A minibinder for a DUF3291 domain-containing protein

The target was a DUF3291 domain-containing protein from a Verrucomicrobiota bacterium. Its site combined a largely hydrophobic helical face with loops bearing nonpolar side chains and arginines. Every structure and binding outcome here was inferred by computation, and none was measured.

Target sequence: MSRPSEFYLAQVNVALAAARFDSPVMASMVSRIAEINALAERSPGFVWRFHNPPGFDWLAPFAGYFGAFEPERIFFNMSVWENVEDLRRYVFETAHVELLRGKEAWMLPALRPHLALWWIPGTRLPTVEESRQRLAFLARRGPTREAFSFAKPFPPPVDVTSIPDARQA

Starting binder, 63 residues in three helices: MSKEETRAELERLDEEKMRLADEAFRTGSKELQQEAIEVYKQMIELALNSDNPEEFFFEFLEG

In silico complex, binder last:
Amino acid sequence: MSRPSEFYLAQVNVALAAARFDSPVMASMVSRIAEINALAERSPGFVWRFHNPPGFDWLAPFAGYFGAFEPERIFFNMSVWENVEDLRRYVFETAHVELLRGKEAWMLPALRPHLALWWIPGTRLPTVEESRQRLAFLARRGPTREAFSFAKPFPPPVDVTSIPDARQA
Amino acid sequence: MSKEETRAELERLDEEKMRLADEAFRTGSKELQQEAIEVYKQMIELALNSDNPEEFFFEFLEG
């Protein structure tokens, strides 16, 4: 069944880190994040992830997002997946594995982790600016087709070529 | 802990985390930031060690 294989699930996760990502104190956390991202790349349903550029200029859309804190402390992770369930499985299994590792568990030092999910056409990739807008939609409106969460997912858009009795709900 | 008791504690911790985080954002306080992080770690531990880890994780911890 190939209806909206032309739509993919985009995900953004932002949080405030305890220190600047370019500081020595964050080096082991940065390495841990790299391991988690590499695991995503091998997970069922993975399509693509944003590779954070050097420096911090690319975070301009998030200026002031966490108030008084510098953009150099913003954790930013963005990826594209085939569907919600594959991403959800990866997210939960990653957290479970990191908890089992004990005190070096995968836990980003975060005050307000913010996550948004949305559907994107397979013809393009999401941008940092778009992710900021999706977070804003979710914060203002709660979960909708425009931006949602794992707690209240929405199905992908469909082409209007379906057989009515097979596609009504 | 029962499922209801666990949910109630997670709700309490989430309110405390949000309060600390909001004040840390307003003031730039690293001490309040660290306190909020410690509450968040407690929430992770409670949710993932519960009898309903996936449900609580996605309700309270996914963002």

Initially, the binder's first helix and the start of its second lay against the target loops, while its third met target Arg88, Val91, Phe92 and Ala95. Each candidate was made from, and compared with, the best design so far, called the parent.

The first candidate carried Phe25Ile and Leu48Lys. Binder Phe25, in the first helix, had touched target Leu16, Phe66, Phe69 and Leu111, and Leu48, in the second, target Phe92 and Leu99. The predicted consequence was improved binding, and both replacements were kept. Ile25 retained target Phe66 and made a backbone-to-backbone hydrogen bond with target Ala68, while Lys48 had no lasting partner. The smaller residue at 25 may have let the backbones approach, though neither replacement was tested alone.

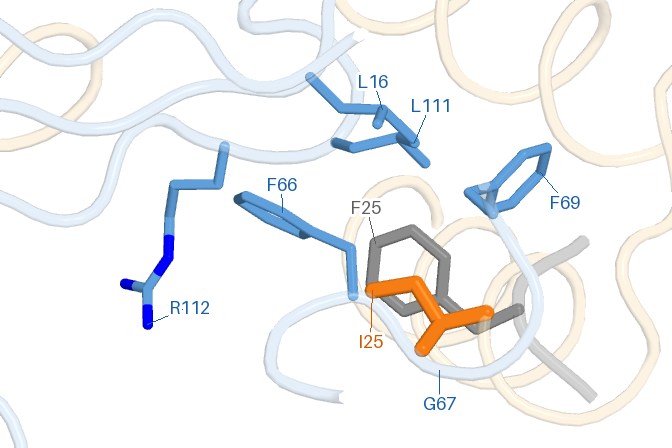
Phe25Ile, with the old side chain gray, the new one orange, and target residues including Phe66, Phe69 and Leu111 blue. These views use one predicted model apiece and draw its polar contacts as dashes; the text counts only contacts that most of the models share.

Gly28Leu changed a binder loop residue that grazed target Ala68 and Phe69, and Ile37Met a second-helix residue resting on target Leu108 and Ala110. When these were introduced, predicted binding declined, and the parent stayed. Leu28 met target Phe69, Met37 moved to target Met107, and binder Ile44 and Phe57 reached target Trp106. These gains perhaps failed to repay the contacts given up at 37.

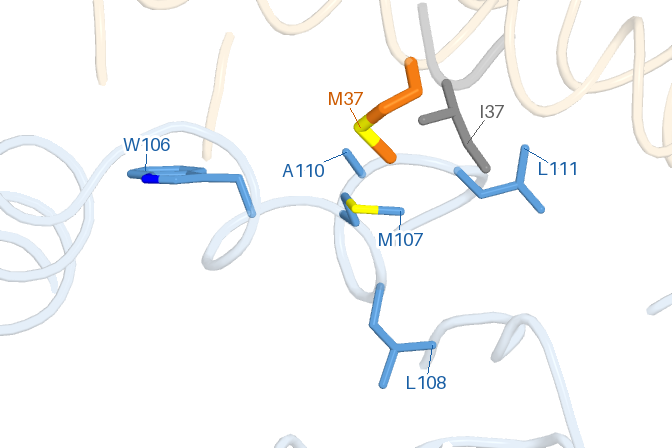
Ile37Met with target Met107, Leu108 and Ala110.

Lys17Phe and Ala24Trp altered the first helix, where Lys17 lay near the like charge of target Arg112 and Ala24 touched target Phe69. For predicted binding, the pair was severely detrimental, and it was dropped. The binder could not be placed reliably, so no contacts explained the loss, although two bulky rings may have crowded the interface.

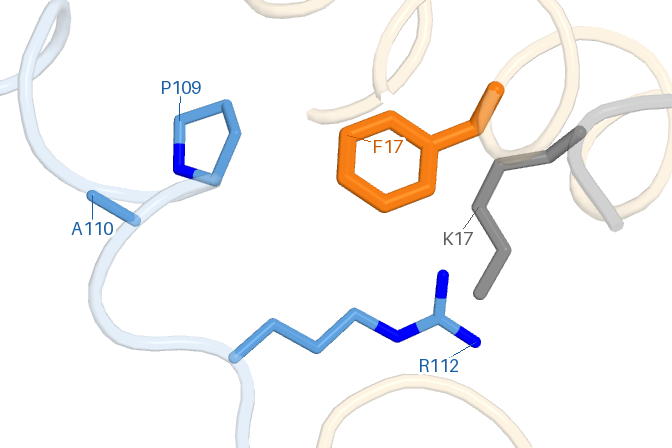
Lys17Phe with target Pro109, Ala110 and Arg112.

Ala24Pro replaced the same alanine, while Gln33Asn shortened a second-helix residue that touched target Leu16, Phe69 and Leu111 and hydrogen-bonded to target Arg73. The binder carrying both was predicted to underperform the parent and was set aside. Neither new residue held a contact, though binder Lys30 and Leu32 reached target Ala68 and Phe69, respectively. Proline may have strained the helix, and asparagine may have lacked reach.

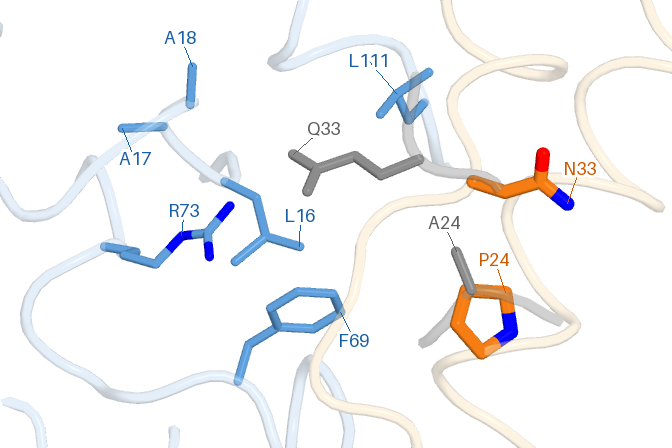
Gln33Asn and Ala24Pro with target Leu16, Phe69 and Arg73.

Ile37Trp and Lys41His lay in the second helix, where Ile37 met target Leu108 and Ala110 and Lys41 brushed target Glu104. They appeared detrimental to modelled binding and were not kept. Trp37 spread over target Ala105, Met107, Leu108 and Pro109, while His41 remained peripheral. The contacts gave no clear reason, but broader coverage did not ensure a better design.

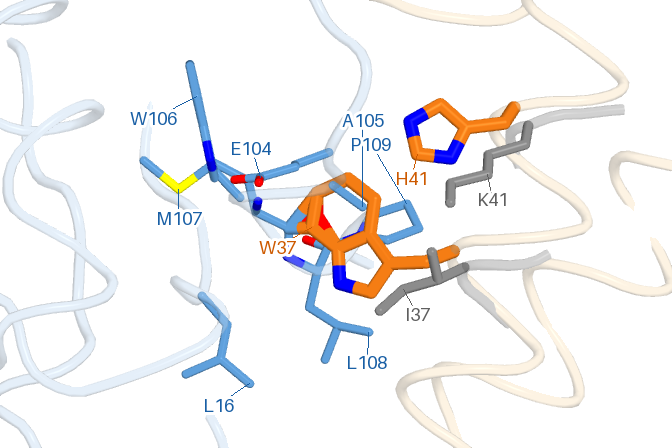
Ile37Trp and Lys41His with target Glu104, Met107, Leu108 and Pro109.

Ala21Thr changed a first-helix contact with target Leu111, and Gln33Glu put a charge on the hydrogen-bond partner of target Arg73. They yielded a binder expected to grip less firmly, so the parent remained. Thr21 kept its contact, and Glu33 formed a salt bridge with Arg73 but lost the glutamine's nonpolar contacts. Binder Glu54 also stopped packing against target Arg88. Lost packing may have outweighed the new ion pair.

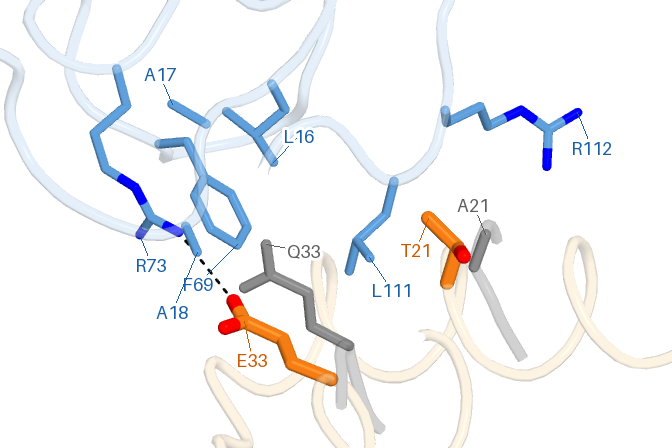
Gln33Glu and Ala21Thr with target Phe69, Arg73 and Leu111.

Tyr40Leu removed a second-helix ring lying on target Pro109, and Glu54Gln neutralized a third-helix residue that touched target Phe92 and formed a salt bridge with target Arg88. In consequence, predicted binding worsened, and both were discarded. Leu40 only skimmed target Leu111, Gln54 retained just Phe92, and binder Gln33 lost its bond to target Arg73. The missing ring, the missing charge or both could have been responsible.

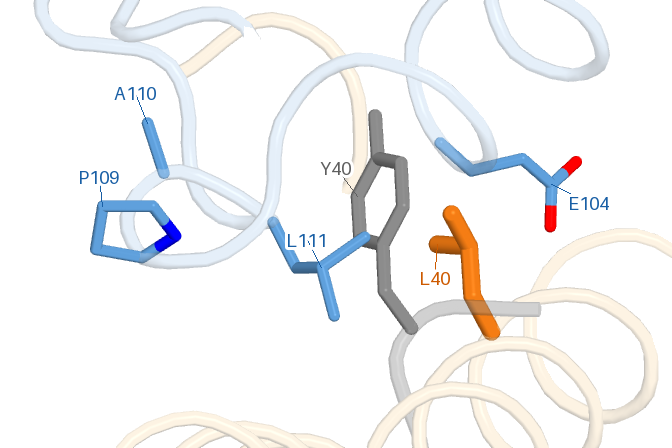
Tyr40Leu with target Pro109 and Leu111.

Lys17Asn was paired with Gln33Glu, replacing the lysine near target Arg112 and the glutamine bonded to target Arg73. When they entered the parent, predicted binding improved, and both were carried forward. The binder shifted: Asn17 lightly touched Arg112, Glu33 formed its salt bridge with Arg73, and binder Tyr40 settled against Arg112. Since Gln33Glu had fared worse alongside Ala21Thr, the bridge alone did not guarantee a gain. Relieving repulsion at 17 without adding bulk plausibly helped.

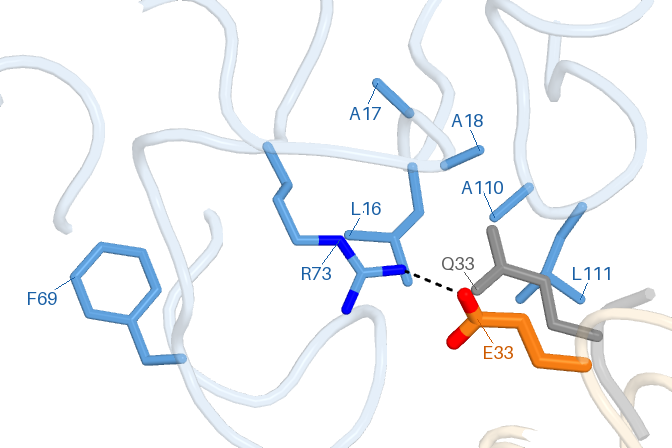
Gln33Glu with target Arg73, Ala110 and Leu111.

Ile37Thr and Pro53Met followed. Binder Ile37 now rested on target Ala110, and Pro53, in the third helix, scarcely reached target Phe92 and Arg101. For predicted binding the pair was beneficial, and this candidate became the parent. Thr37 touched target Leu108 and hydrogen-bonded to the backbone of target Pro109 and Ala110, while Met53 lay against target Phe92 and His96. Both a small hydroxyl suited to exposed backbone and a flexible chain suited to aromatic rings could have contributed.

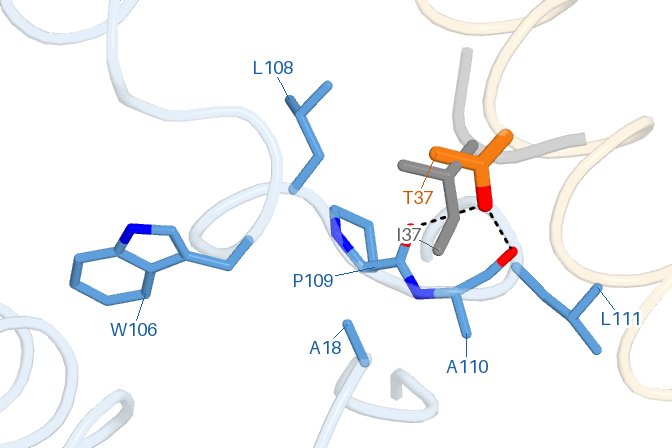
Ile37Thr with target Leu108, Pro109 and Ala110.

Ile25Met changed the residue against target Phe66 and Leu111, and Met53Glu the one against target Phe92 and His96. The binder carrying them fell short of the parent in predicted binding and was dropped. Met25 kept its neighbours and added a backbone bond to target Ala68, but Glu53 lost His96. Binder Lys30, Thr37 and Tyr40 also lost interactions with target Glu70, Ala110 and Arg112, respectively. A carboxylate may have suited the aromatic patch poorly, though the losses were widespread.

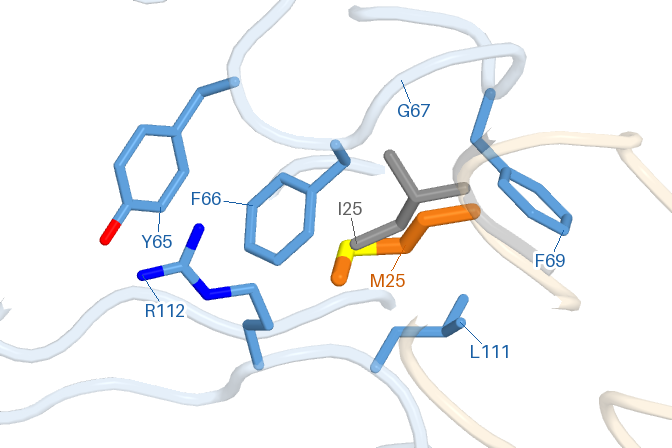
Ile25Met with target Phe66, Phe69 and Leu111.

Tyr40Asp replaced the ring now lying against target Pro109, Arg112 and Pro113, and Glu62Ser a binder tail residue that grazed target Asn13 and Leu115. Together they appeared highly detrimental to computed binding and were rejected. No dependable bound arrangement emerged. Losing the tyrosine seemed the likelier cause, since a short acid cannot cover proline surfaces as a ring does.

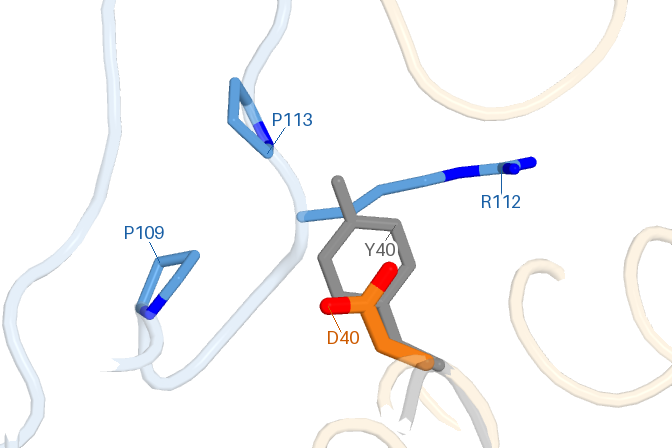
Tyr40Asp, laid onto the parent's pose, with target Pro109, Arg112 and Pro113.

Glu54Ser and Phe58Trp altered the third helix, where Glu54 paired with target Arg88 and Phe58 sat among target Arg88, Val91, Phe92 and Phe150. They yielded a binder predicted to grip far less firmly, and the parent stood. Ser54 lacked the salt bridge, while Trp58 hydrogen-bonded to the Phe150 backbone but lost Val91. Despite gains elsewhere, binder Met53 left target Phe92 and His96, and binder Ile44 left target Leu99. The larger ring may have compounded the lost charge by unsettling nearby packing.

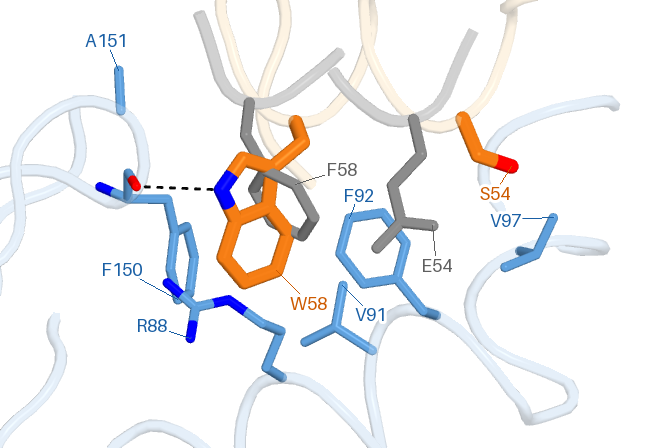
Phe58Trp and Glu54Ser with target Arg88, Val91, Phe92 and Phe150.

Glu54Asp shortened the partner of target Arg88, and Phe57Met removed a third-helix ring touching target Val91, Phe92 and Ala95. The computed consequence was much worse binding, and neither was retained. Asp54 lost Arg88, Met57 lost Val91, and binder Met53 lost Phe92. Conserving charge and hydrophobicity was apparently insufficient without the original reach and shape.

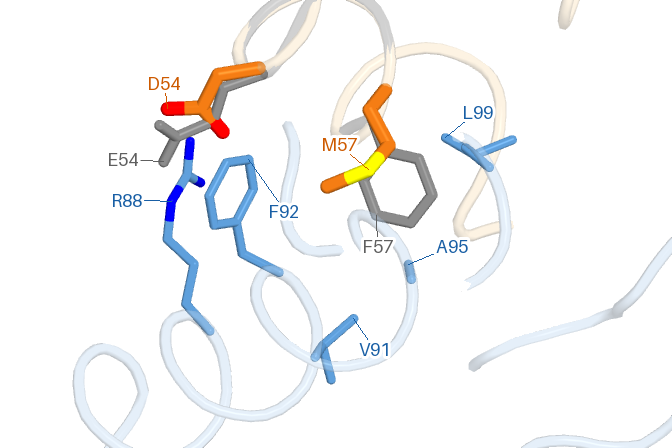
Phe57Met and Glu54Asp with target Arg88, Val91, Phe92 and Ala95.

Ile25Met, beside target Phe66 and Leu111, was next combined with Phe57Ser, at the ring against the target's helical face. When both were introduced, predicted binding declined sharply, leaving the parent unchanged. Met25 preserved its packing, whereas Ser57 made no sustained contact. The earlier candidate with Met25 had suffered less, which pointed toward the missing ring.

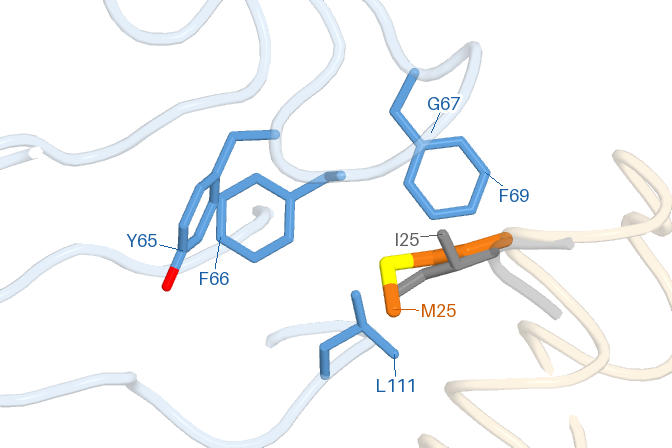
Ile25Met with target Tyr65, Phe66 and Leu111.

Glu33Asp shortened the acid paired with target Arg73, and Phe58Ile replaced the ring among target Arg88, Val91, Phe92 and Phe150. For modelled binding, this was strongly detrimental, and the candidate was discarded. Its placement was too uncertain to assign contacts. Either smaller side chain might have failed to reach its partners.

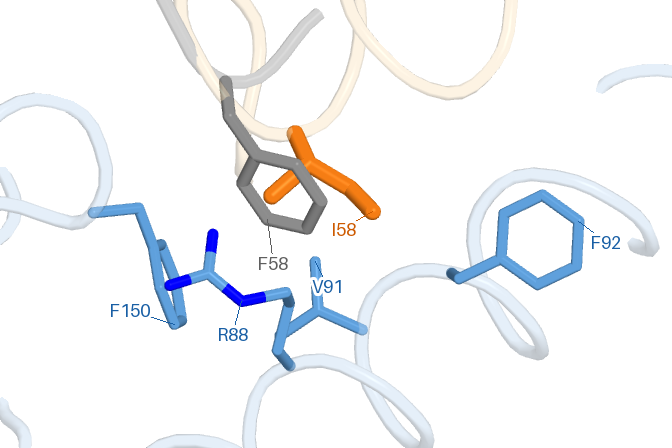
Phe58Ile with target Arg88, Val91, Phe92 and Phe150.

Ile44Val trimmed a second-helix contact with target Leu99, and Phe60Tyr changed a third-helix residue whose backbone hydrogen-bonded to target Arg112. The binder carrying both was predicted to underperform the parent by a wide margin and was not kept. It sat differently, with Val44 just brushing target Pro109 and Tyr60 against target Arg112 and Pro113, without the backbone bond. These small changes seemed to favor another seating, though their shares could not be separated.

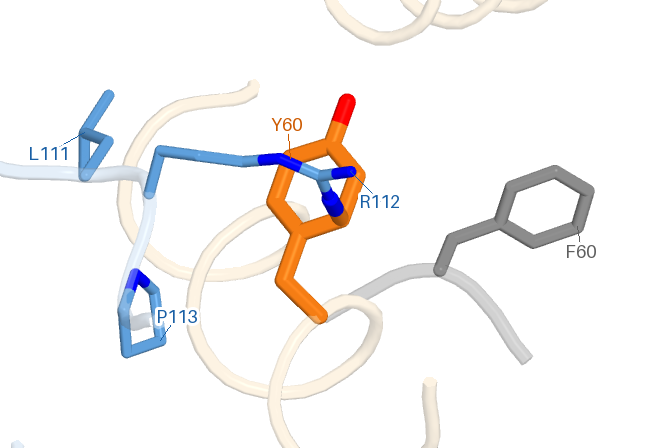
Phe60Tyr with target Leu111, Arg112 and Pro113.

Glu33Lys reversed the charge facing target Arg73, and Glu62Val changed the tail residue near target Asn13 and Leu115. The pair appeared very detrimental to predicted binding and was rejected. Lys33 set like charges together, binder Lys30 lost its salt bridge with target Glu70, and Val62 only skimmed target Val91, Pro113, Leu115 and Phe150. Exchanging attraction for repulsion at 33 was the likeliest explanation.

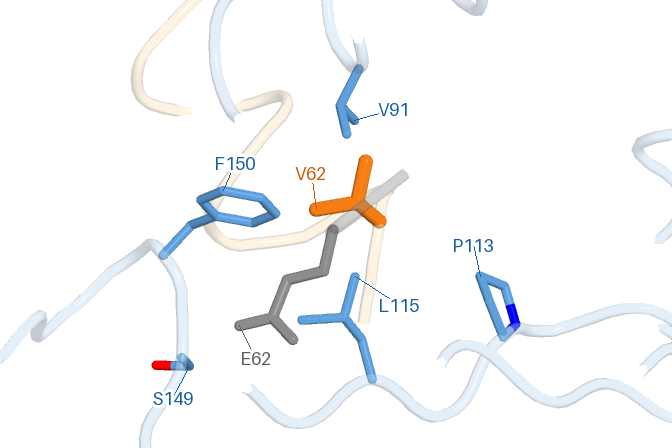
Glu62Val with target Val91, Pro113, Leu115 and Phe150.

The best design overall was the ninth candidate, carrying Lys17Asn, Phe25Ile, Gln33Glu, Ile37Thr, Leu48Lys and Pro53Met. It was predicted to bind far better than the starting binder, with a confidently modelled interface.

Final sequence: MSKEETRAELERLDEENMRLADEAIRTGSKELEQEATEVYKQMIELAKNSDNMEEFFFEFLEG

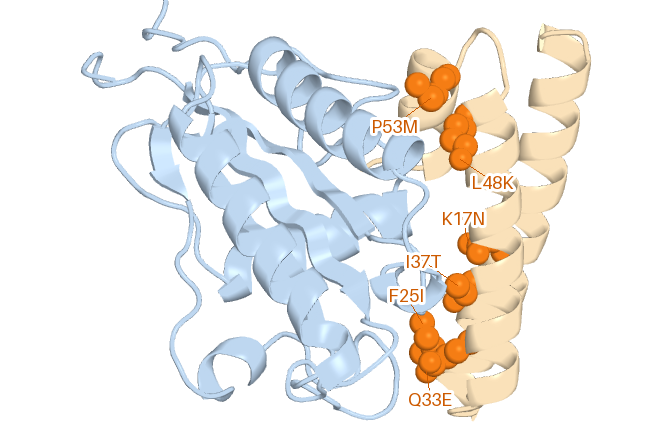
The whole final complex, with the target pale blue, the binder pale orange and side chains that differ from the start as orange spheres.

On the target's helical face, the predictions favored phenylalanines at binder positions 57 and 58 against target Val91 and Phe92, a glutamate at 54 long enough to reach target Arg88, and methionine at 53 over target Phe92 and His96. Binder Ile44 covered target Leu99, joined in the final model by binder Lys48, which also hydrogen-bonded to that residue's backbone.

Along the loops, they favored isoleucine at binder position 25 against target Phe66 and Leu111, threonine at 37 for the exposed backbone, and tyrosine at 40 across target Pro109, Arg112 and Pro113. Charges were largely complemented: binder Glu33 paired with target Arg73, binder Lys30 with target Glu70, and binder Asp14 with target Arg112, which also hydrogen-bonded to the binder's neutral Asn17 and the backbone of its Phe60.

Because replacements came in pairs, each preference remained an inference. With that caution, the predictions argued against removing the rings at binder positions 40, 57 and 58, enlarging 58, shortening the acids at 33 and 54, neutralizing 54, placing a positive charge at 33, or adding bulk at 17, 24 and 37.